Biochemist: The target is cytidine deaminase from Bacteroidota: MAKKITQQVEAELFDISELSTVEKSLVDHAISAVENAYAPYSNFHVGAAVLLNNGEVVKGSNQENAAYPSGLCAERVAIFSAGANYPSEQVKMIAIAAKPKDARDFVMASSCGNCRQAMMEYESKQDEPIQLLFVRPNNEILKTTVGDLLPFGFDSKSLKGA

The starting binder is a nanobody, numbered sequentially along its chain: QVQLVETGGGLVQPGGSLRLSCTASGFTIGDSDMYWVRQAPGKGLEWLSGIDSLIGFPWYARSVKGRFTISRDNAKNTLYLQMNSLQPDDTAVYFCVKDSGMITFYGIRSYWGQGTQVTVSS

This is the structural model for those sequences.
Amino acid sequence: MAKKITQQVEAELFDISELSTVEKSLVDHAISAVENAYAPYSNFHVGAAVLLNNGEVVKGSNQENAAYPSGLCAERVAIFSAGANYPSEQVKMIAIAAKPKDARDFVMASSCGNCRQAMMEYESKQDEPIQLLFVRPNNEILKTTVGDLLPFGFDSKSLKGA
Amino acid sequence: QVQLVETGGGLVQPGGSLRLSCTASGFTIGDSDMYWVRQAPGKGLEWLSGIDSLIGFPWYARSVKGRFTISRDNAKNTLYLQMNSLQPDDTAVYFCVKDSGMITFYGIRSYWGQGTQVTVSS
């Protein structure tokens, strides 16, 4: 008989004025990173900022490529750089902002499966969840965790459990 | 494999309405951020609307807010764009897009439909 497995997912909506000083600062870093995106093929610019437990902030922006598999999303630019430069530090929080090229308004982009899976690797390496902040229209922020973005995700425990 | 098929385009008079449909296969539409994008003749891409995978809240570009409505039907695995009060400058090819902002998905993984032509003309 098949087993039913259920996982509850949670996210909260905030006005930006309700965020802590640290959260606001990280969101501002993600927003500023949008301007560094190289997205001539999609015209969709994304910025990300990773906060480490030592207080360091590592930024990323999407870097597209004509050979599309050679490009990298903002989240992966930021988190891989954080892992490479601060390999012993845990990731506390990631802020993500997105907007179409030359638009004034930010829009919701909740990361693709590859970016979610990349962030899941770092969450599975540590004891604490990684908090996610997504910039939305109208000065709203959606707050959730990496685990809530990718329930039943693939991680190293899946490989070792073989 | 992931496929997106747009339907519902055509010729319409100014002030008219159309509903575009995008039928998805190879993935569950509610698990992905979905977007509508258009390209007018001789113009660049214009991202019109999106609906996120987490809580399903829509957003709209200023050029279409109040006139266009994005929605999805998870049971039919279909994304919709209801377009009202159409004007000649809404003439474009309209694309359904899965997963924006991901360079590794542009091409074989960034999935775009073939597009549907909308022409607004008297």

Structural biologist: Nothing here comes from an assay; the structures and all effects on binding are predictions.

Biochemist: What does Ile55 to Phe, in the binder's CDR2, do?

Structural biologist: The starting design has no reliable placement, so Ile55's contacts are unknown. With Phe, the modelled interaction gets much stronger, and this variant becomes the current lead. The ring rests against the target's Val9, Ala11, Leu142 and Thr144, probably filling that largely nonpolar patch better than Ile can.

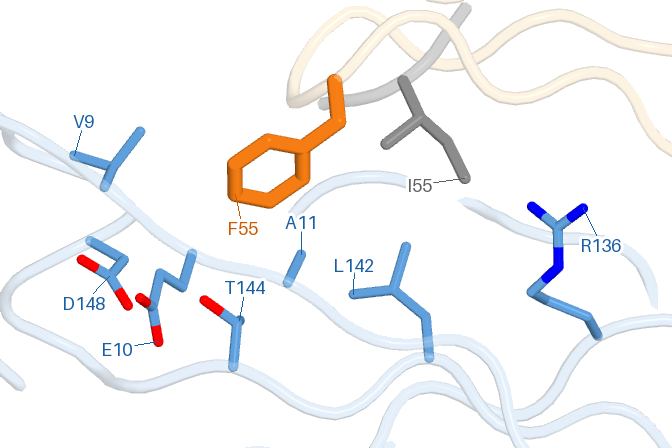
Ile55 to Phe, with the old side chain gray, the new one orange, and target residues including Val9, Ala11, Leu142 and Thr144 blue. These views use one predicted model apiece and draw its polar contacts as dashes; only those that persist from model to model count as bonds in the text.

Biochemist: And Trp59 to Met, in the same loop?

Structural biologist: Trp59 lies against the target's Val107, Met108 and Pro137. The edit makes the modelled interaction much weaker. The binder can no longer be placed with confidence, leaving no contacts to explain why.

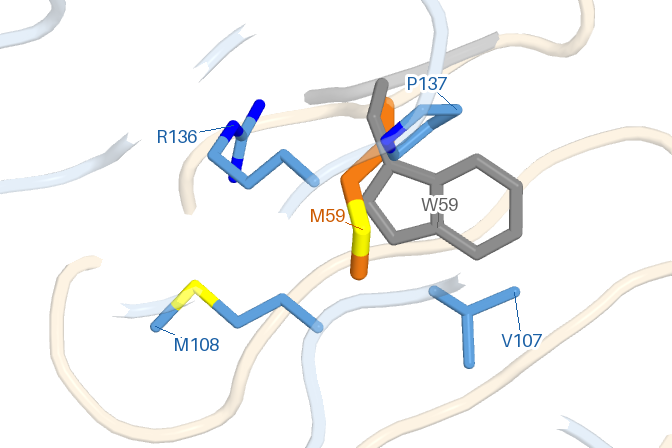
Trp59 to Met, beside target Val107, Met108 and Pro137.

Biochemist: What about Ser53 to Leu with Leu54 to Trp?

Structural biologist: In CDR2, Ser53 hydrogen-bonds to target Ser110, while Leu54 touches target Ser110, Phe134 and Leu149. The modelled interaction stays about the same. Leu53 trades the bond for packing, and Trp54 adds target Met108, Ser111 and Arg116. There seems to be room for bulk, but no net reward.

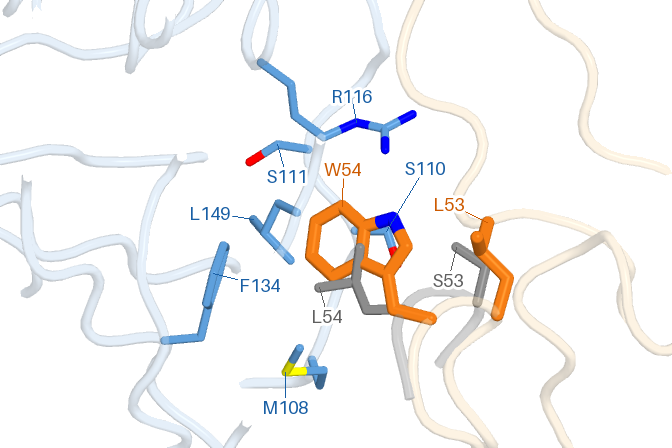
Ser53 to Leu and Leu54 to Trp, near target Ser110, Arg116, Phe134 and Leu149.

Biochemist: In CDR3, how does Thr104 to Leu fare?

Structural biologist: Thr104 only grazes target Tyr68 and Cys112. The edit leaves the modelled interaction essentially unchanged. Leu reaches the target's Tyr41, Ser42, Glu64 and Tyr68, but this rather polar surface may offer a hydrocarbon little.

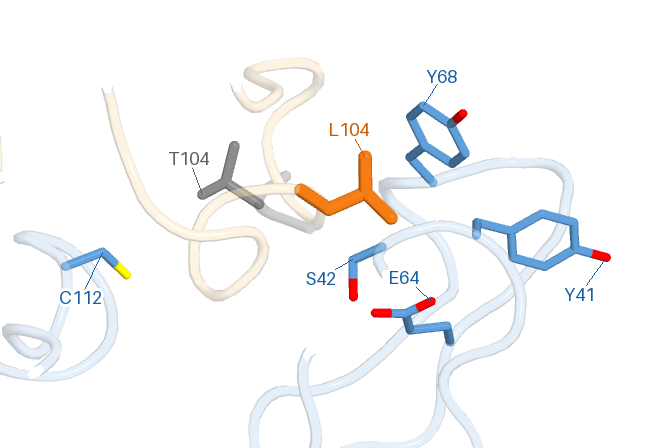
Thr104 to Leu, with target Tyr41, Ser42, Glu64 and Tyr68.

Biochemist: Back in CDR2, Phe57 to Met?

Structural biologist: Phe57 sits against target Leu13 and Leu142. The modelled interaction holds steady. Met touches both leucines too, suggesting that an aromatic ring is unnecessary here.

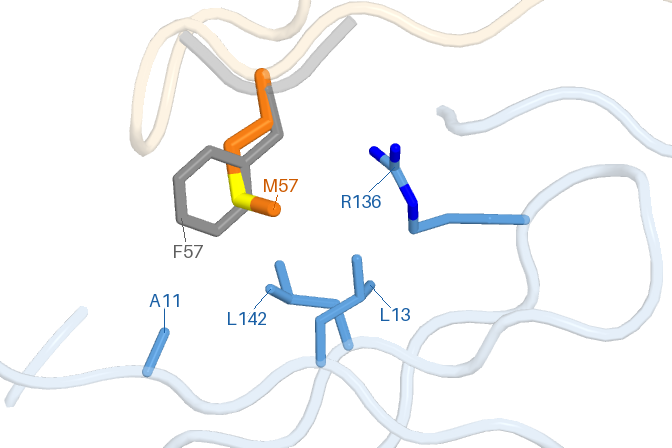
Phe57 to Met, beside target Leu13 and Leu142.

Biochemist: What happens with Phe55 to Gln?

Structural biologist: Phe55 covers target Val9, Ala11, Leu142 and Thr144. With Gln, the modelled interaction gets far weaker, and no dependable pose emerges. A polar amide is probably a poor match for that greasy patch.

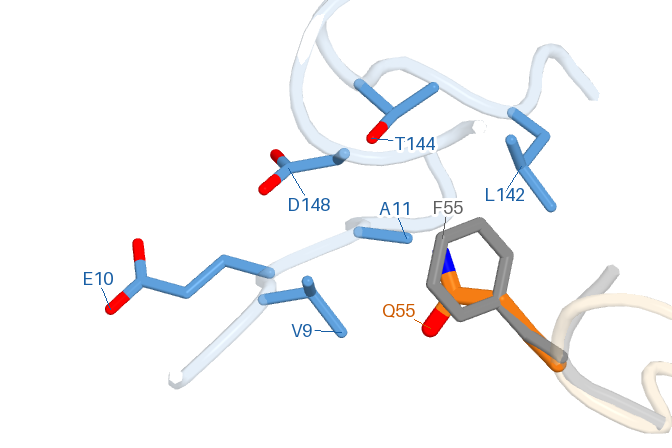
Phe55 to Gln, laid onto the earlier design's pose, near target Val9, Ala11, Leu142 and Thr144.

Biochemist: And Asp33 to Ser, in CDR1?

Structural biologist: Asp33 presses against target Ser110, hydrogen-bonding to its backbone and side chain. The modelled interaction weakens sharply. Ser33 hardly reaches that residue, the pose shifts, and binder Leu54 loses its contact there too. Asp's longer reach and two accepting oxygens likely hold this target loop in register.

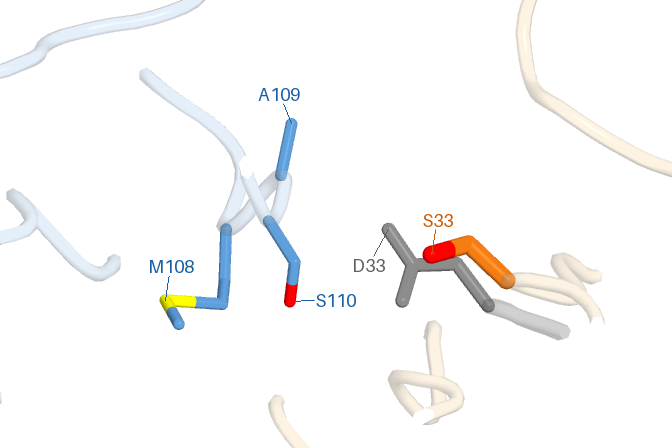
Asp33 to Ser, beside target Met108, Ala109 and Ser110.

Biochemist: How about Phe57 to Asn?

Structural biologist: This replaces the ring touching target Leu13 and Leu142, and the modelled interaction gets weaker. Asn only brushes target Arg136 and Leu142, while contacts elsewhere come and go. Given the Met result, the position seems to prefer a nonpolar side chain.

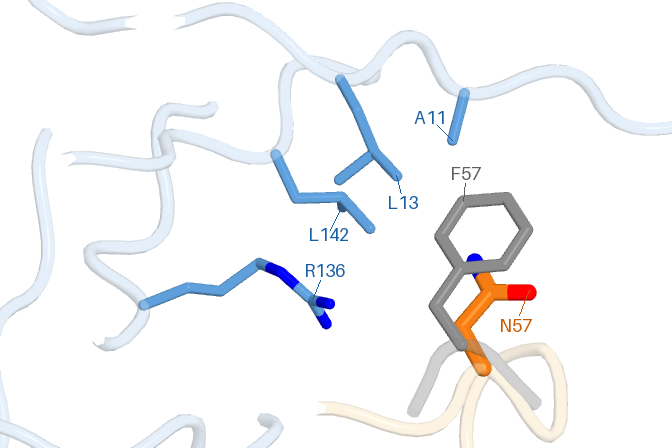
Phe57 to Asn, with target Leu13, Arg136 and Leu142.

Biochemist: What of Phe55 to Leu together with Trp59 to Ser?

Structural biologist: Phe55 meets target Val9, Ala11, Leu142 and Thr144; Trp59 meets target Val107, Met108 and Pro137. A much weaker modelled interaction results. Of those partners, Leu55 keeps only Ala11 and Ser59 only Pro137. Lost packing is plausible, but this pair alone cannot show which edit matters.

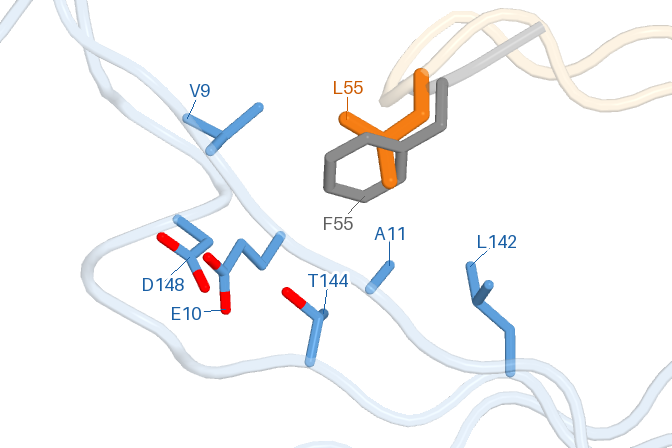
Phe55 to Leu, near target Val9, Ala11, Leu142 and Thr144.

Biochemist: And Trp59 to Ser by itself?

Structural biologist: Removing the ring from target Val107, Met108 and Pro137 makes little difference to the modelled interaction. Ser again keeps only Pro137, so the previous loss probably reflects Leu55 or the combination. The contacts don't explain why Ser is tolerated where Met is not.

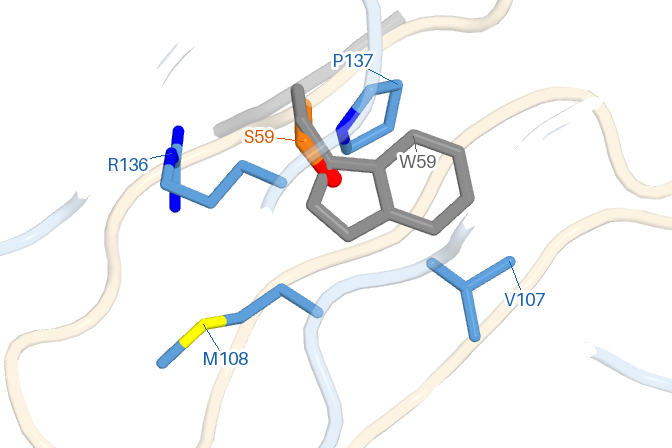
Trp59 to Ser, beside target Val107, Met108 and Pro137.

Biochemist: What do Asp99 to Ile and Ile103 to Gly do in CDR3?

Structural biologist: Asp99 has no consistent partner, while Ile103 touches target Ser42, Glu64 and Tyr68. The modelled interaction gets stronger, so both edits enter the current lead. In a shifted pose, Ile99 meets target Phe44 in place of binder Ser100, and Gly103 skims target Cys73, Cys112 and Cys115. Binder Tyr35, Arg62 and Tyr106 gain contacts with target Val107, Asn138 and Tyr68, respectively. Nonpolar packing and a more flexible loop may both help, but neither edit is isolated.

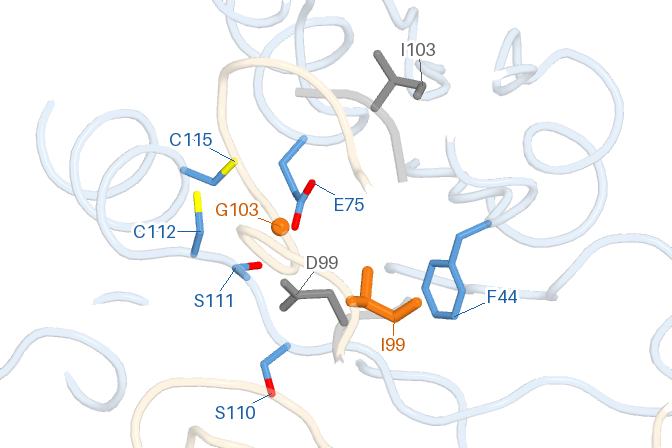
Asp99 to Ile and Ile103 to Gly, with the old binder laid onto the new pose, near target Phe44, Cys112 and Cys115.

Biochemist: Then Gly103 to Asn with Arg109 to Phe?

Structural biologist: Gly103 skims those cysteines, and Arg109 both packs against and hydrogen-bonds to target Tyr68. The modelled interaction is about as strong as before. Asn103 grazes target Gly113, and Phe109 keeps the Tyr68 packing, hinting that the hydrogen bond is dispensable.

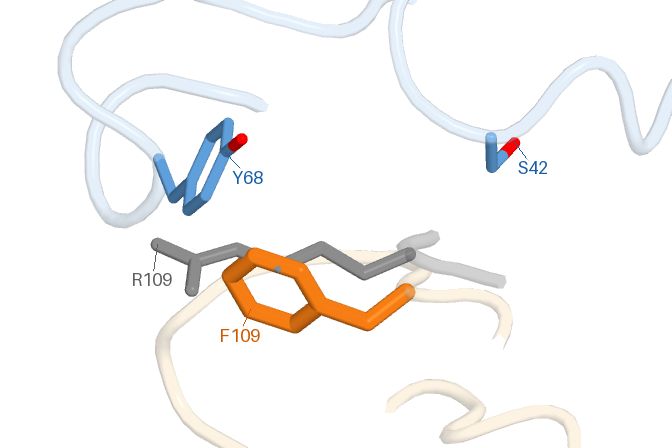
Arg109 to Phe, with target Ser42 and Tyr68.

Biochemist: How about Phe57 to Leu?

Structural biologist: In the current lead, Phe57 touches just target Leu142. Leu strengthens the modelled interaction and is carried forward. It settles against target Leu13 instead, and binder Ser53 regains its bond to target Ser110, although binder Phe55 and Trp59 lose some packing. A compact nonpolar side chain may let CDR2 seat better.

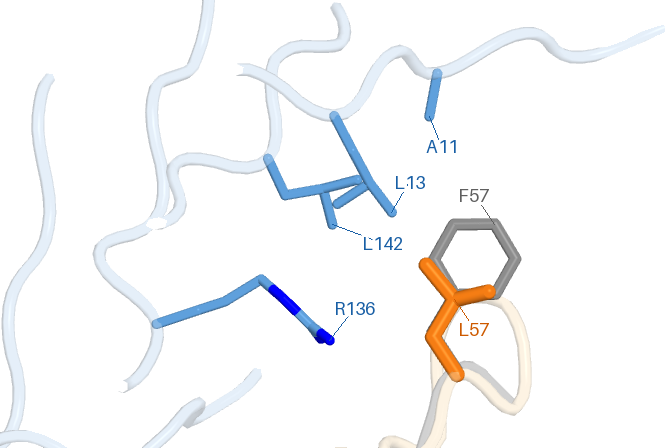
Phe57 to Leu, beside target Leu13 and Leu142.

Biochemist: And Leu54 to Lys?

Structural biologist: Leu54 contacts target Ser110, Phe134 and Leu149. The modelled interaction becomes weaker. Lys keeps only Leu149, binder Asp52 loses its salt bridge to target Arg136, and binder Leu57 leaves target Leu13. A charge probably sits badly on this mostly hydrophobic surface.

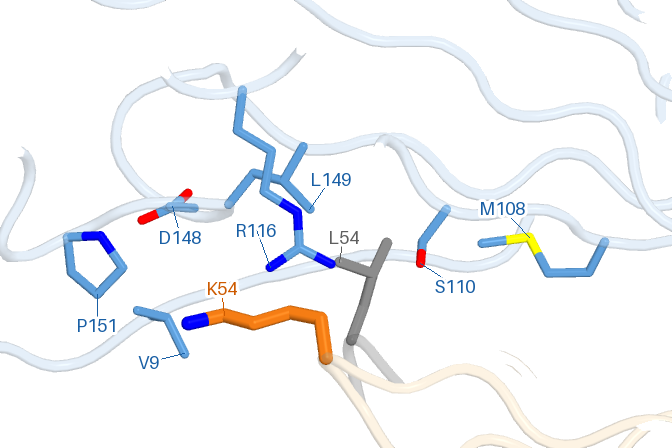
Leu54 to Lys, near target Ser110, Arg116 and Leu149.

Biochemist: What about the binder's Ser53 to Gln and Ser110 to Thr?

Structural biologist: Ser53 hydrogen-bonds to target Ser110. The binder's own Ser110, in CDR3, touches target Ser42 and bonds to its backbone. There is no appreciable change in the modelled interaction. Gln53 rests on target Ser110 and bonds to target Arg116, while Thr110 keeps the old contacts and adds target Phe44. These look like roughly equivalent polar arrangements.

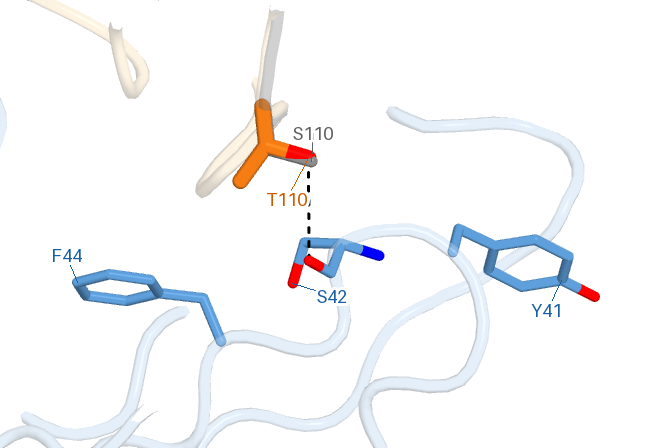
Binder Ser110 to Thr, with target Tyr41, Ser42 and Phe44.

Biochemist: And Trp59 to Ser combined with binder Ser110 to Lys?

Structural biologist: Trp59 now touches target Val107 and Pro137, and binder Ser110 has its bond to target Ser42. The modelled interaction turns much weaker. Ser59 keeps only Pro137, and Lys110 loses the bond, merely brushing target Ser42 and Asn43. Binder Trp47, Tyr106 and Ile108 each lose a contact too. Since Ser59 is tolerated in an earlier lead, the long, charged Lys is the likelier cause, though no variant isolates it.

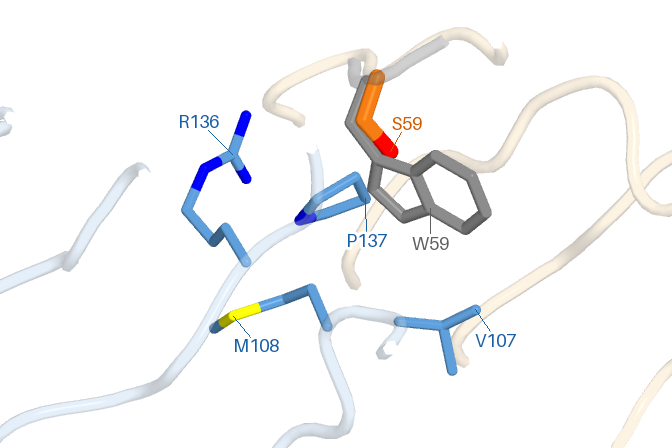
Trp59 to Ser, near target Val107, Arg136 and Pro137.

Biochemist: What does Tyr35 to Lys do in CDR1?

Structural biologist: Tyr35 lies against target Phe44 and Val107 and hydrogen-bonds to the backbone of target Met108. The modelled interaction is far weaker with Lys. The bond and the Phe44 contact survive, but Val107 is lost. A thin, charged chain probably cannot replace a broad ring between nonpolar neighbours.

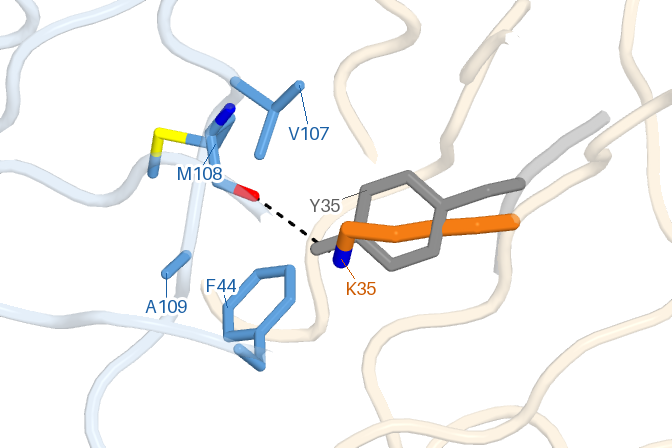
Tyr35 to Lys, beside target Phe44, Val107 and Met108.

Biochemist: How do Pro58 to Glu and Tyr106 to Gly fare?

Structural biologist: Pro58's backbone bonds to target Arg136, and Tyr106 rests on target Tyr68 and Pro69. The modelled interaction hardly moves. Glu58 keeps the bond, which needs no particular side chain. Gly106 only skims the target around Tyr68 and Arg76. A new backbone bond from binder Gly103 to target Asn114 may offset the losses, which include binder Asp52's salt bridge and binder Ser110's hydrogen bond.

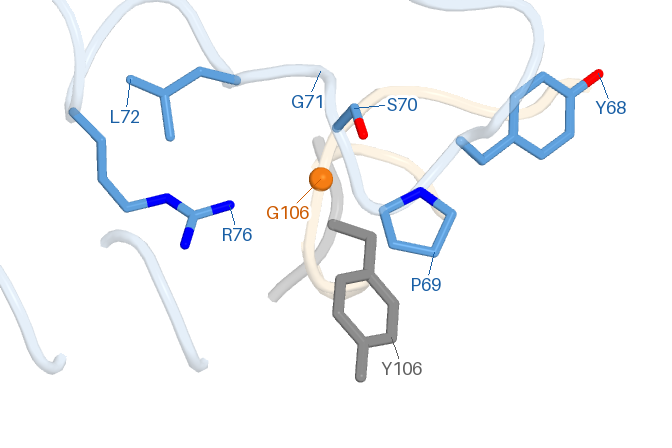
Tyr106 to Gly, with the old binder laid onto the new pose, near target Tyr68, Pro69 and Arg76.

Biochemist: Which design comes out best overall?

Structural biologist: The one carrying Ile55 to Phe, Phe57 to Leu, Asp99 to Ile and Ile103 to Gly, whose modelled interaction is much stronger than the starting design's: QVQLVETGGGLVQPGGSLRLSCTASGFTIGDSDMYWVRQAPGKGLEWLSGIDSLFGLPWYARSVKGRFTISRDNAKNTLYLQMNSLQPDDTAVYFCVKISGMGTFYGIRSYWGQGTQVTVSS

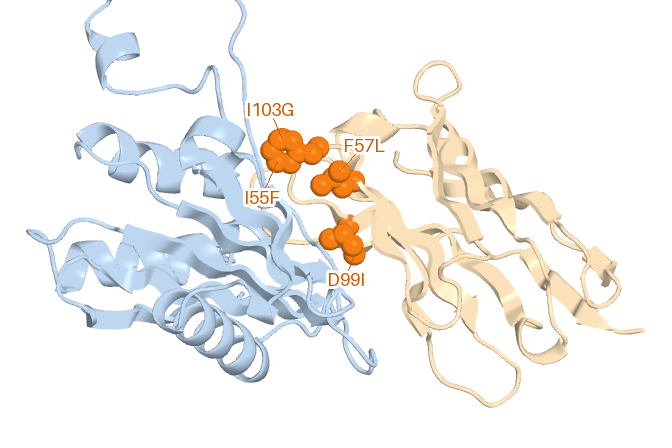
The whole final complex, with the target pale blue, the binder pale orange, and side chains that differ from the start as orange spheres.

Biochemist: So what does this target want from a binder?

Structural biologist: The predictions favor a nonpolar CDR2 face: Phe55 against target Ala11 and Leu142, Leu57 against target Leu13, and a hydrophobic residue at 54 against target Phe134 and Leu149. In CDR1, they favor Asp33 hydrogen-bonding to target Ser110 and Tyr35's ring against target Phe44 and Val107. In CDR3, they favor Ile99 on target Phe44, paired with Gly103, and probably a small hydroxyl side chain at binder position 110.

They disfavor polar or charged replacements at binder positions 35, 54, 55 and 57, shortening Asp33 to Ser, and Met at 59. Positions 53, 58, 104, 106 and 109 tolerate the edits tried, and extra contacts alone do not ensure a stronger modelled interaction.